# Nanobody variants against a SAM-dependent methyltransferase

The target is a SAM-dependent methyltransferase from Pseudonocardiaceae.

Target sequence: MSDLPETIPAADRRLARRFTDDLLDGCRVLATDYGYRPLQFERMVREHGGVEAARRLLRGAGTAGGFALLWEKNQLARSSEATMLRPEYEALFTADERLLARRRLEEHGFDVDAHLVQVTAEPV

Starting nanobody, numbered sequentially along the chain: QVQLVESGGGVVQPGRSLRLSCAASGFTIISYVMGWYRQAPGKQRELVAYISQFTGTTRYADSVKGRFTISRDNSKNTMYLQMNSLKPEDTAVYYCARGSNGGNGPAYWGQGTQVTVSS

Backbone model:
């Protein structure tokens, strides 16, 4: 099943697959290390692909409780909003979608710029 | 010194309403995520609702959605929880809470106010 519409360039399809894998890896880490299995989100990602799942959460289609729980557990860095803002994924989302994700995180006091510096300075 | 003082709790019959207040001092509530938690006897403390910093976006636990409304009055530095259509399962001590710096969850708590919904 395709994660993206047929009109998306092939390079963006490979990038979308990487984005999906990053989201699913984040869900695994939340389950193993933080005792939180985001079952509804995982299902959405498997059914629609990571890009569409992230878009649905931005539009309010996902559960509001999932974002709130990440905030409560200090794990907003693993949200789809934080992940989609990584520079490598810029081509997958519109400027408006990226702005909405940034605004949502900043409403919770999350320092987006500091986070992006940290994740782009990955070791080795 | 950060202080959060809850008020407005009481004993009410099912179906009635209560309005809780959280008077804050030592900080400006608009600058933080503010929330209401509750703890029923023998249960873990659970998030009821919160309101985001500056923009005031609200989020609710599924169990209270459509019945409870969180709000704030920035001029009074006070947060509110309007609780309508109260049920016995809403019986708990209600706490107001302030989020941590940097997008972290709650770090400061009030003393709590008891809400009892008797059948």
């Amino acid at each position: 099943m395709s994660d993206l519409p047929e009109t998306i360039p092939a390079a963006d399809r490979r990038l979308a697959r990487r984005f999906t894998d990053d989201l699913l890896d984040g869900c695994r880490v939340l389950a193993t290390d933080y005792g939180y299995r985001p079952l509804q989100f995982e299902r959405m990602v498997r059914e629609h692909g990571g890009v569409e799942a992230a878009r649905r959460l931005l539009r309010g289609a996902g559960t509001a409780g999932g974002f709130a729980l990440l905030w409560e557990k200090n794990q907003l860095a693993r949200s789809s909003e934080a992940t989609m803002l990584r520079p490598e994924y810029e081509a997958l989302f519109t400027a408006d979608e990226r702005l909405l994700a940034r605004r949502r995180l900043e409403e919770h006091g999350f320092d987006v710029d500091a986070h992006l510096v940290q994740v782009t300075a990955e070791p080795v | 010194q950060v202080q959060l003082v809850e008020s407005g709790g009481g004993v009410v019959q099912p179906g009635r309403s209560l309005r809780l207040s959280c008077a804050a001092s030592g900080f400006t509530i608009i600058s933080y995520v503010m929330g209401w938690y509750r703890q029923a006897p023998g249960k873990q403390r659970e998030l009821v609702a919160y309101i985001s910093q500056f923009t005031g976006t609200t989020r609710y636990a599924d169990s209270v959605k459509g019945r409870f409304t969180i709000s704030r009055d920035n001029s009074k530095n006070t947060m509110y929880l309007q609780m309508n259509s109260l049920k016995p399962e809403d019986t708990a001590v209600y706490y107001c809470a302030r989020g941590s710096n940097g997008g972290n969850g709650p770090a400061y708590w009030g003393q709590g106010t008891q809400v009892t919904v008797s059948s």

All structures and outcomes described here are computed predictions, and none comes from an experiment.

## CDR2 and CDR3 beside target residues 107–110

Round 1 makes the mutation T55N in CDR2, and the calculation disfavors it relative to the starting design. The binder's T55 lies against the target's E107 and hydrogen bonds to it, whereas the variant cannot be placed reliably on the target. Asparagine can also donate a hydrogen bond, so the difficulty may lie in its longer reach and different shape. The starting design remains the template, the best design so far, on which each new variant is built and against which it is judged.

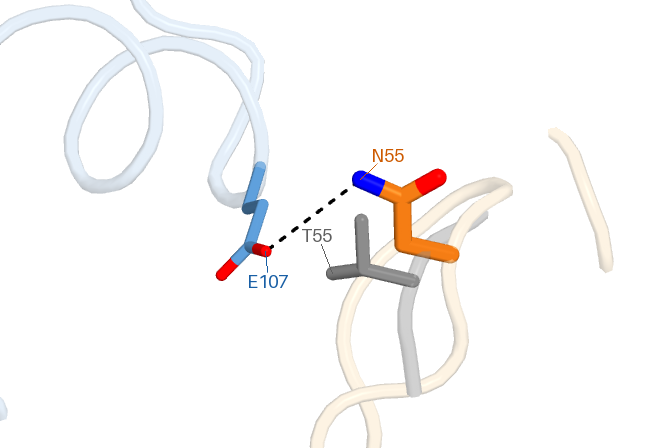
T55N is shown beside the target's E107, with the old side chain in gray, the new one in orange and the target in blue. Dashes in these pictures mark polar contacts in a single prediction; the text goes by what most predictions agree on, which may be fewer bonds.

Round 2, G103S in CDR3, is strongly disfavored. The backbone of the binder's G103 hydrogen bonds to the backbone of the target's G109, and with serine no dependable binding mode emerges. Glycine allows close approaches and backbone angles that other residues resist, so even a small side chain may disturb this pairing.

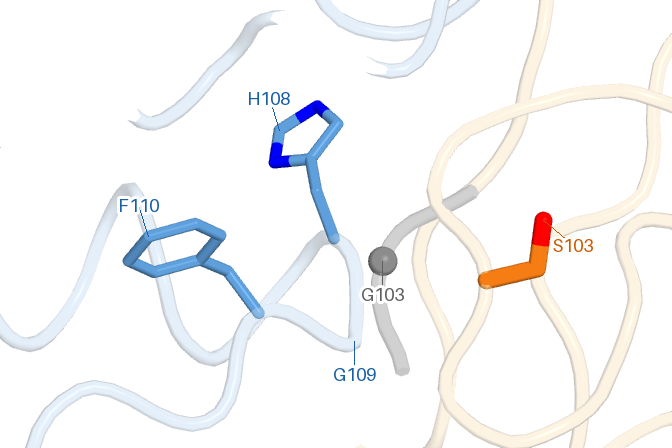
G103S is shown with the target's H108, G109 and F110.

In round 3, the CDR2 mutation S52R is heavily disfavored by the calculation. The binder's small S52 rests against the target's E107, while the arginine variant has no well-defined position. An opposite charge near a glutamate looks attractive, but there is probably too little room here for so long a side chain.

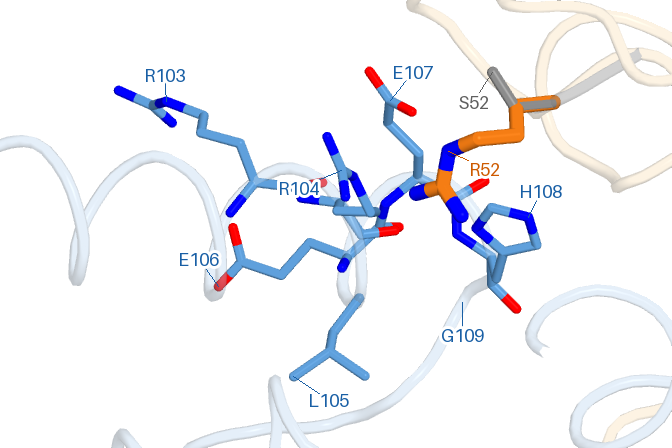
S52R is overlaid on the template's pose beside target residues R103 through G109.

Round 4 introduces G102M in CDR3, which is disfavored by a wide margin. The binder's G102 only grazes the target's G109 and F110, yet the methionine variant yields no trustworthy complex. Such slight contacts do not explain the loss, which may instead reflect a change in the shape of the loop.

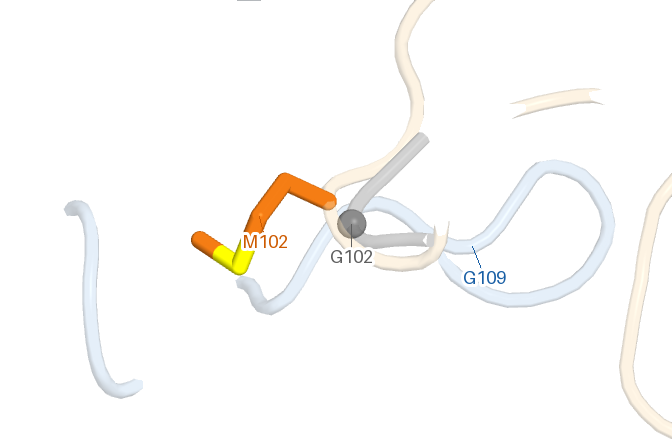
G102M is shown next to the target's G109.

## The surface around target W71, E107 and H108

Round 5 tests V33W in CDR1, and the calculation strongly disfavors it. The binder's V33 sits against the rings of the target's W71 and H108. With tryptophan in its place, the nanobody's position becomes uncertain. A likely reading is that valine already fills the space and an indole ring crowds it.

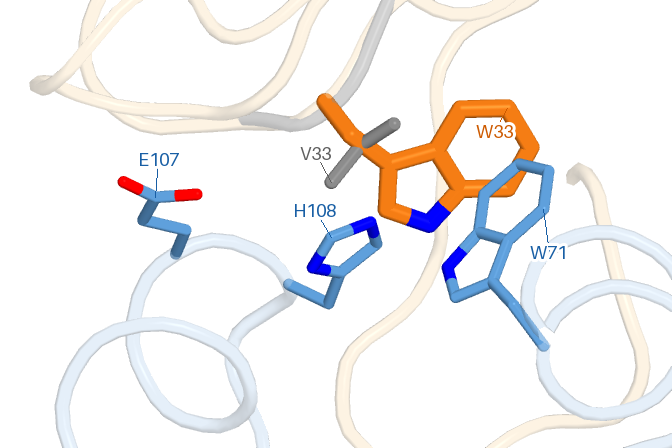
V33W is superimposed on the template's pose, with the target's W71, E107 and H108.

Round 6 combines Q53R/G102P, in CDR2 and CDR3, and is favored. The binder's R53 keeps the backbone hydrogen bond and the packing that glutamine makes with the target's E107. It adds a hydrogen bond to the backbone of target E106 and rests against target G109. The binder's P102 remains peripheral, brushing the target's G109 and D111.

Further along CDR3, N104 gains packing against the target's W71 and L76 and a hydrogen bond to the backbone of target N74. Meanwhile, the backbones of binder N104 and G105 lose their bonds to target W71 and N74, respectively. Arginine's long, hydrogen-donating side chain suits an exposed backbone carbonyl, but the round does not isolate either mutation. The double mutant becomes the template.

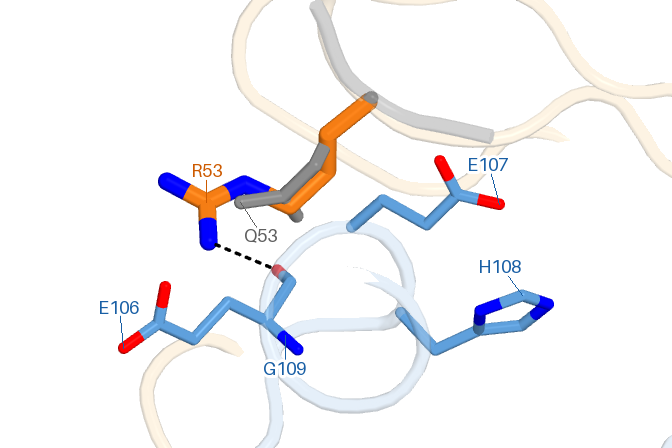
Q53R is shown with the target's E106, E107, H108 and G109.

In round 7, Y50H in CDR2 is sharply disfavored. The binder's Y50 lies against the target's A68, W71 and H108 and hydrogen bonds to H108, whereas the variant has no reliable placement. Histidine is aromatic too, but it is shorter and more polar, and probably cannot supply both the packing and the bond.

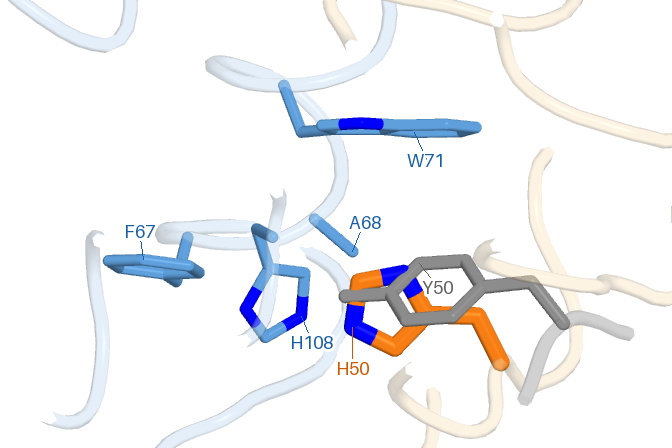
Y50H is shown among the target's F67, A68, W71 and H108.

Round 8 places G99W/N104K in CDR3, a pair that the calculation strongly disfavors. In the template, G99 makes only glancing contact with the target's W71, while N104 nestles among target W71, N74 and L76 and bonds to the N74 backbone. No convincing complex is predicted for the variant. Tryptophan may crowd the loop, or lysine may fail to reproduce asparagine's short polar contact, and the two effects cannot be separated.

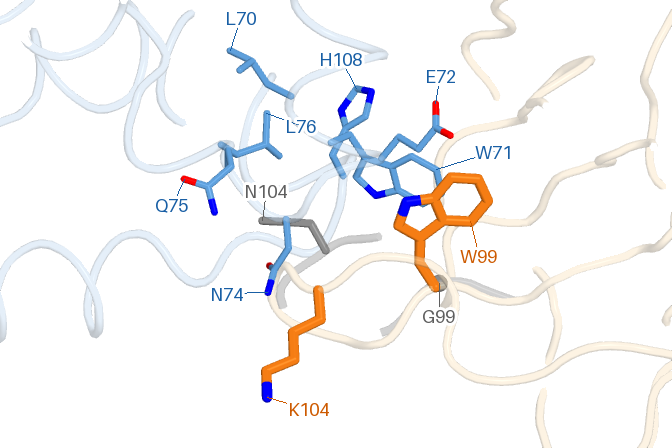
G99W/N104K is laid onto the template's pose near target residues including W71, N74 and L76.

Round 9 makes S52T in CDR2 and is favored by the calculation. Serine rests against the target's E107, and threonine keeps that contact while also reaching target H108. The extra methyl group seems to fill a small gap without giving up the hydroxyl. Together with round 3, this suggests a site with room for only a little more bulk. S52T joins Q53R/G102P in the template.

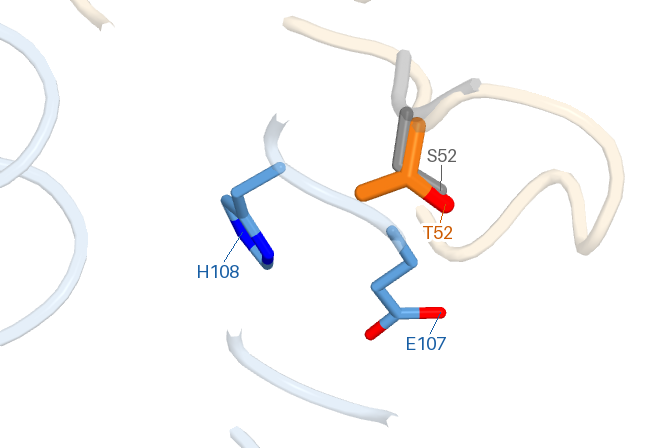
S52T is shown beside the target's E107 and H108.

## CDR3 along target W71 and G109

Round 10, G103I/G105M, is heavily disfavored. Both binder glycines hydrogen bond to the target main chain through their own backbones, G103 with target G109 and G105 with target W71. Replacing them leaves the binding mode unresolved. As in round 2, added side chains plausibly obstruct the close approach of the backbones, although G105M is not tested alone.

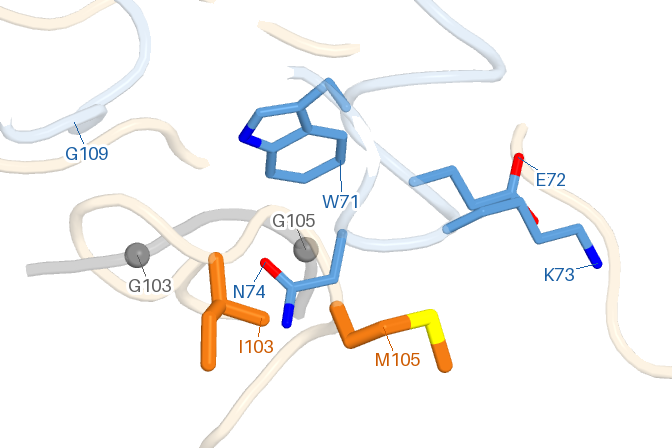
G103I/G105M is overlaid on the template's pose, with target residues W71 through N74 and G109.

Round 11 joins one CDR2 mutation to two in CDR3, T55E/P102G/P106N, and is disfavored by a large margin. The binder's T55 hydrogen bonds to the target's E107, whereas E55 sets a negative charge beside that acidic residue. In CDR3, G102 gains a backbone bond with target G109, and N106 lies against target W71 as proline does, but N104 loses its packing against target W71 and L76. Repulsion between the glutamates is a plausible cause of the result, though the other mutations may contribute.

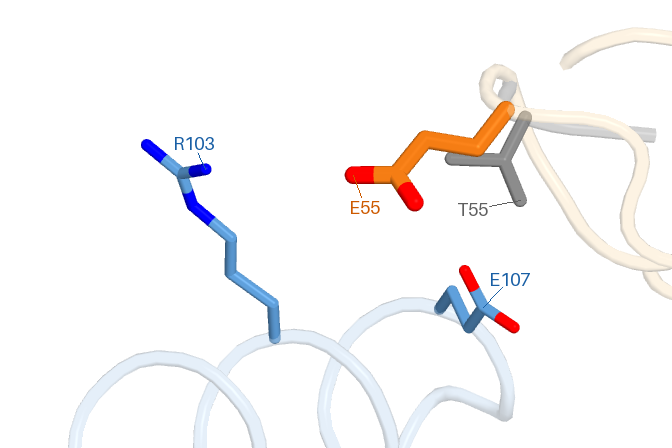
T55E is shown with the target's R103 and E107.

In round 12, the calculation favors the CDR3 combination G99S/S100G/P102G. The mutated residues hardly engage the target. S99 skims target W71 as glycine does, G100 gives up serine's faint contact with target G109, and G102 brushes target G109 and F110 where proline brushes G109 and D111.

The clearer changes occur further along the loop. The backbones of binder N104 and G105 recover their hydrogen bonds to target W71 and N74, while N104 stops packing against target W71 and L76. The mutations may therefore act indirectly, by changing how CDR3 settles, and none can be credited alone. The variant becomes the template and carries S52T/Q53R/G99S/S100G, with position 102 back to glycine.

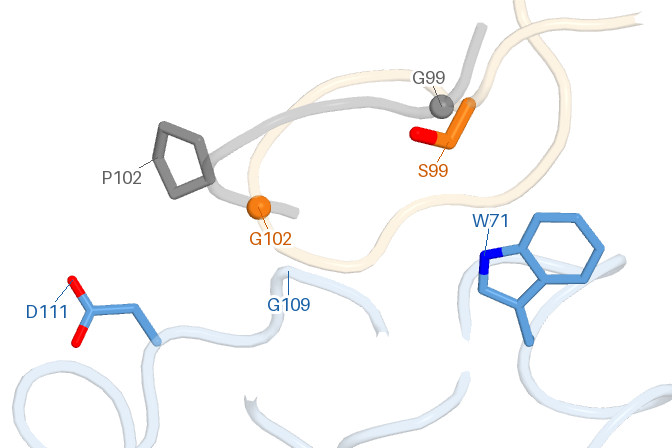
G99S and P102G are shown with the target's W71, G109 and D111.

## The side chains facing target W71 and E106–H108

Round 13 tests Y50L/R53K in CDR2, which is strongly disfavored. The template's Y50 packs against target A68, W71 and H108 and bonds to H108, while its R53 bonds to the backbone of target E106 and E107. The variant finds no dependable orientation. Leucine lacks tyrosine's ring and hydroxyl, and lysine keeps arginine's charge without its broad hydrogen-bonding group. Round 7 makes the loss of tyrosine a reasonable suspect, but lysine may also play a part.

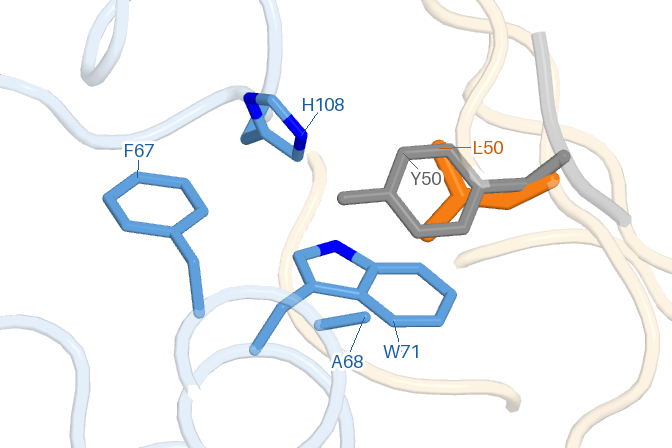
Y50L is shown with the target's F67, A68, W71 and H108.

Round 14, R53F/T55S/G102N across CDR2 and CDR3, is disfavored. The binder's F53 still lies against target E107 but loses arginine's hydrogen bonds to the target backbone. S55 preserves the bond to target E107, and N102 stays as marginal as glycine. Elsewhere, binder T52 loses contact with target H108, and target E72 loses framework residue L47 as a neighbor while gaining binder P106. The missing bonds at position 53 offer the simplest explanation, though that mutation is not isolated.

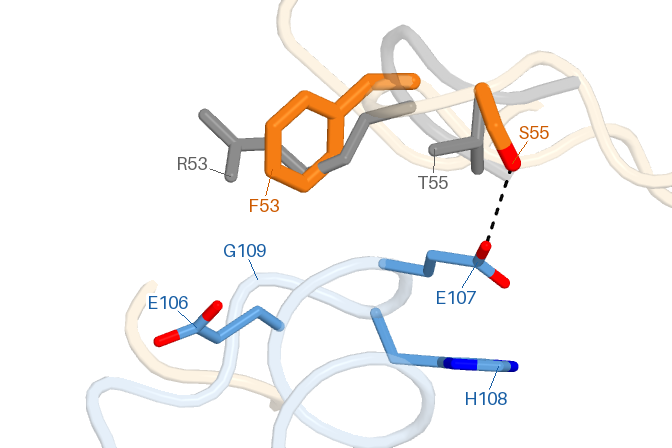
R53F and T55S are shown beside target residues E106 through G109.

Round 15 pairs V33T/P106A, in CDR1 and CDR3, and the calculation disfavors it heavily. Both original binder residues rest against the target's W71, and V33 also meets target H108. The variant cannot be positioned with any certainty. Threonine replaces one of valine's methyl groups with a hydroxyl, and alanine removes proline's rigid ring, so both probably erode the nonpolar surface facing the tryptophan.

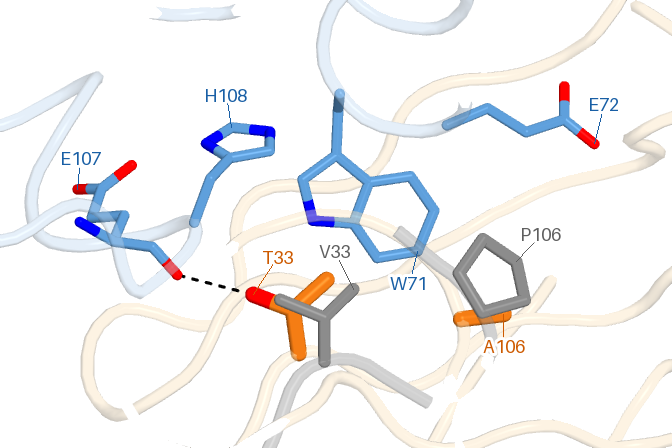
V33T/P106A is shown with the target's W71, E72, E107 and H108.

Round 16 alters all three CDRs with V33T/T52V/G102L and is strongly disfavored. The binder's T33 keeps contact with target W71 but loses target H108. In the template, T52 now hydrogen bonds to target E107 as well as packing against E107 and H108, whereas V52 retains only the E107 packing. L102 merely grazes target G109.

The binder's R53 also loses its bonds to target E106 and E107, and its L47 parts from target E72. New contacts, from the binder's G103 backbone to target W71 and from its P106 to target E72, evidently do not compensate. Valine and threonine are nearly the same shape, so the result suggests that the placement of the hydroxyl matters, although leucine at 102 may share responsibility.

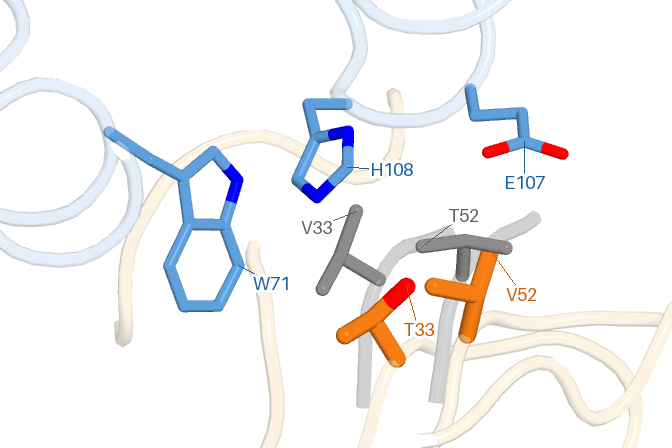
V33T and T52V are shown with the target's W71, E107 and H108.

## The interface as a whole

The best design in the series is the round 12 template, S52T/Q53R/G99S/S100G. The calculation strongly favors it over the starting nanobody and predicts its interface with confidence.

Final sequence: QVQLVESGGGVVQPGRSLRLSCAASGFTIISYVMGWYRQAPGKQRELVAYITRFTGTTRYADSVKGRFTISRDNSKNTMYLQMNSLKPEDTAVYYCARSGNGGNGPAYWGQGTQVTVSS

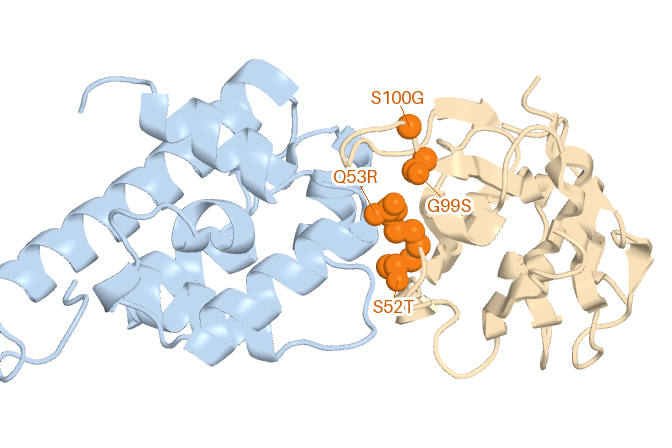
The final complex is shown with the target in pale blue, the binder in pale orange and the side chains that differ from the start as orange spheres.

Around the target's E107, the predictions favor small hydroxyl-bearing side chains, with binder T52, T55 and T57 each hydrogen bonding to the glutamate. Beside them they favor designs with arginine at 53, which reaches the target backbone at E106. Around the target's W71 and H108, they favor a closely fitted, largely nonpolar surface formed by binder V33, Y50 and P106, with the tyrosine also bonding to H108. Framework residues Y37 and L47 meet the target's E72, although no round mutates them. In CDR3, the preferred designs keep G103, N104 and G105, whose backbones bond to the target's G109, W71 and N74.

Single mutations argue against large side chains at binder positions 33 and 52, histidine at 50, asparagine at 55, methionine at 102 and even serine at 103. Combined mutations suggest, less directly, avoiding a negative charge at 55, a polar group at 33, loss of the hydroxyl at 52 and bulk at 99 or 105. Predicted binding is best when compact hydrogen-bond donors surround the target's E107, nonpolar side chains fit snugly against its W71, and a glycine-rich CDR3 lies close to its backbone.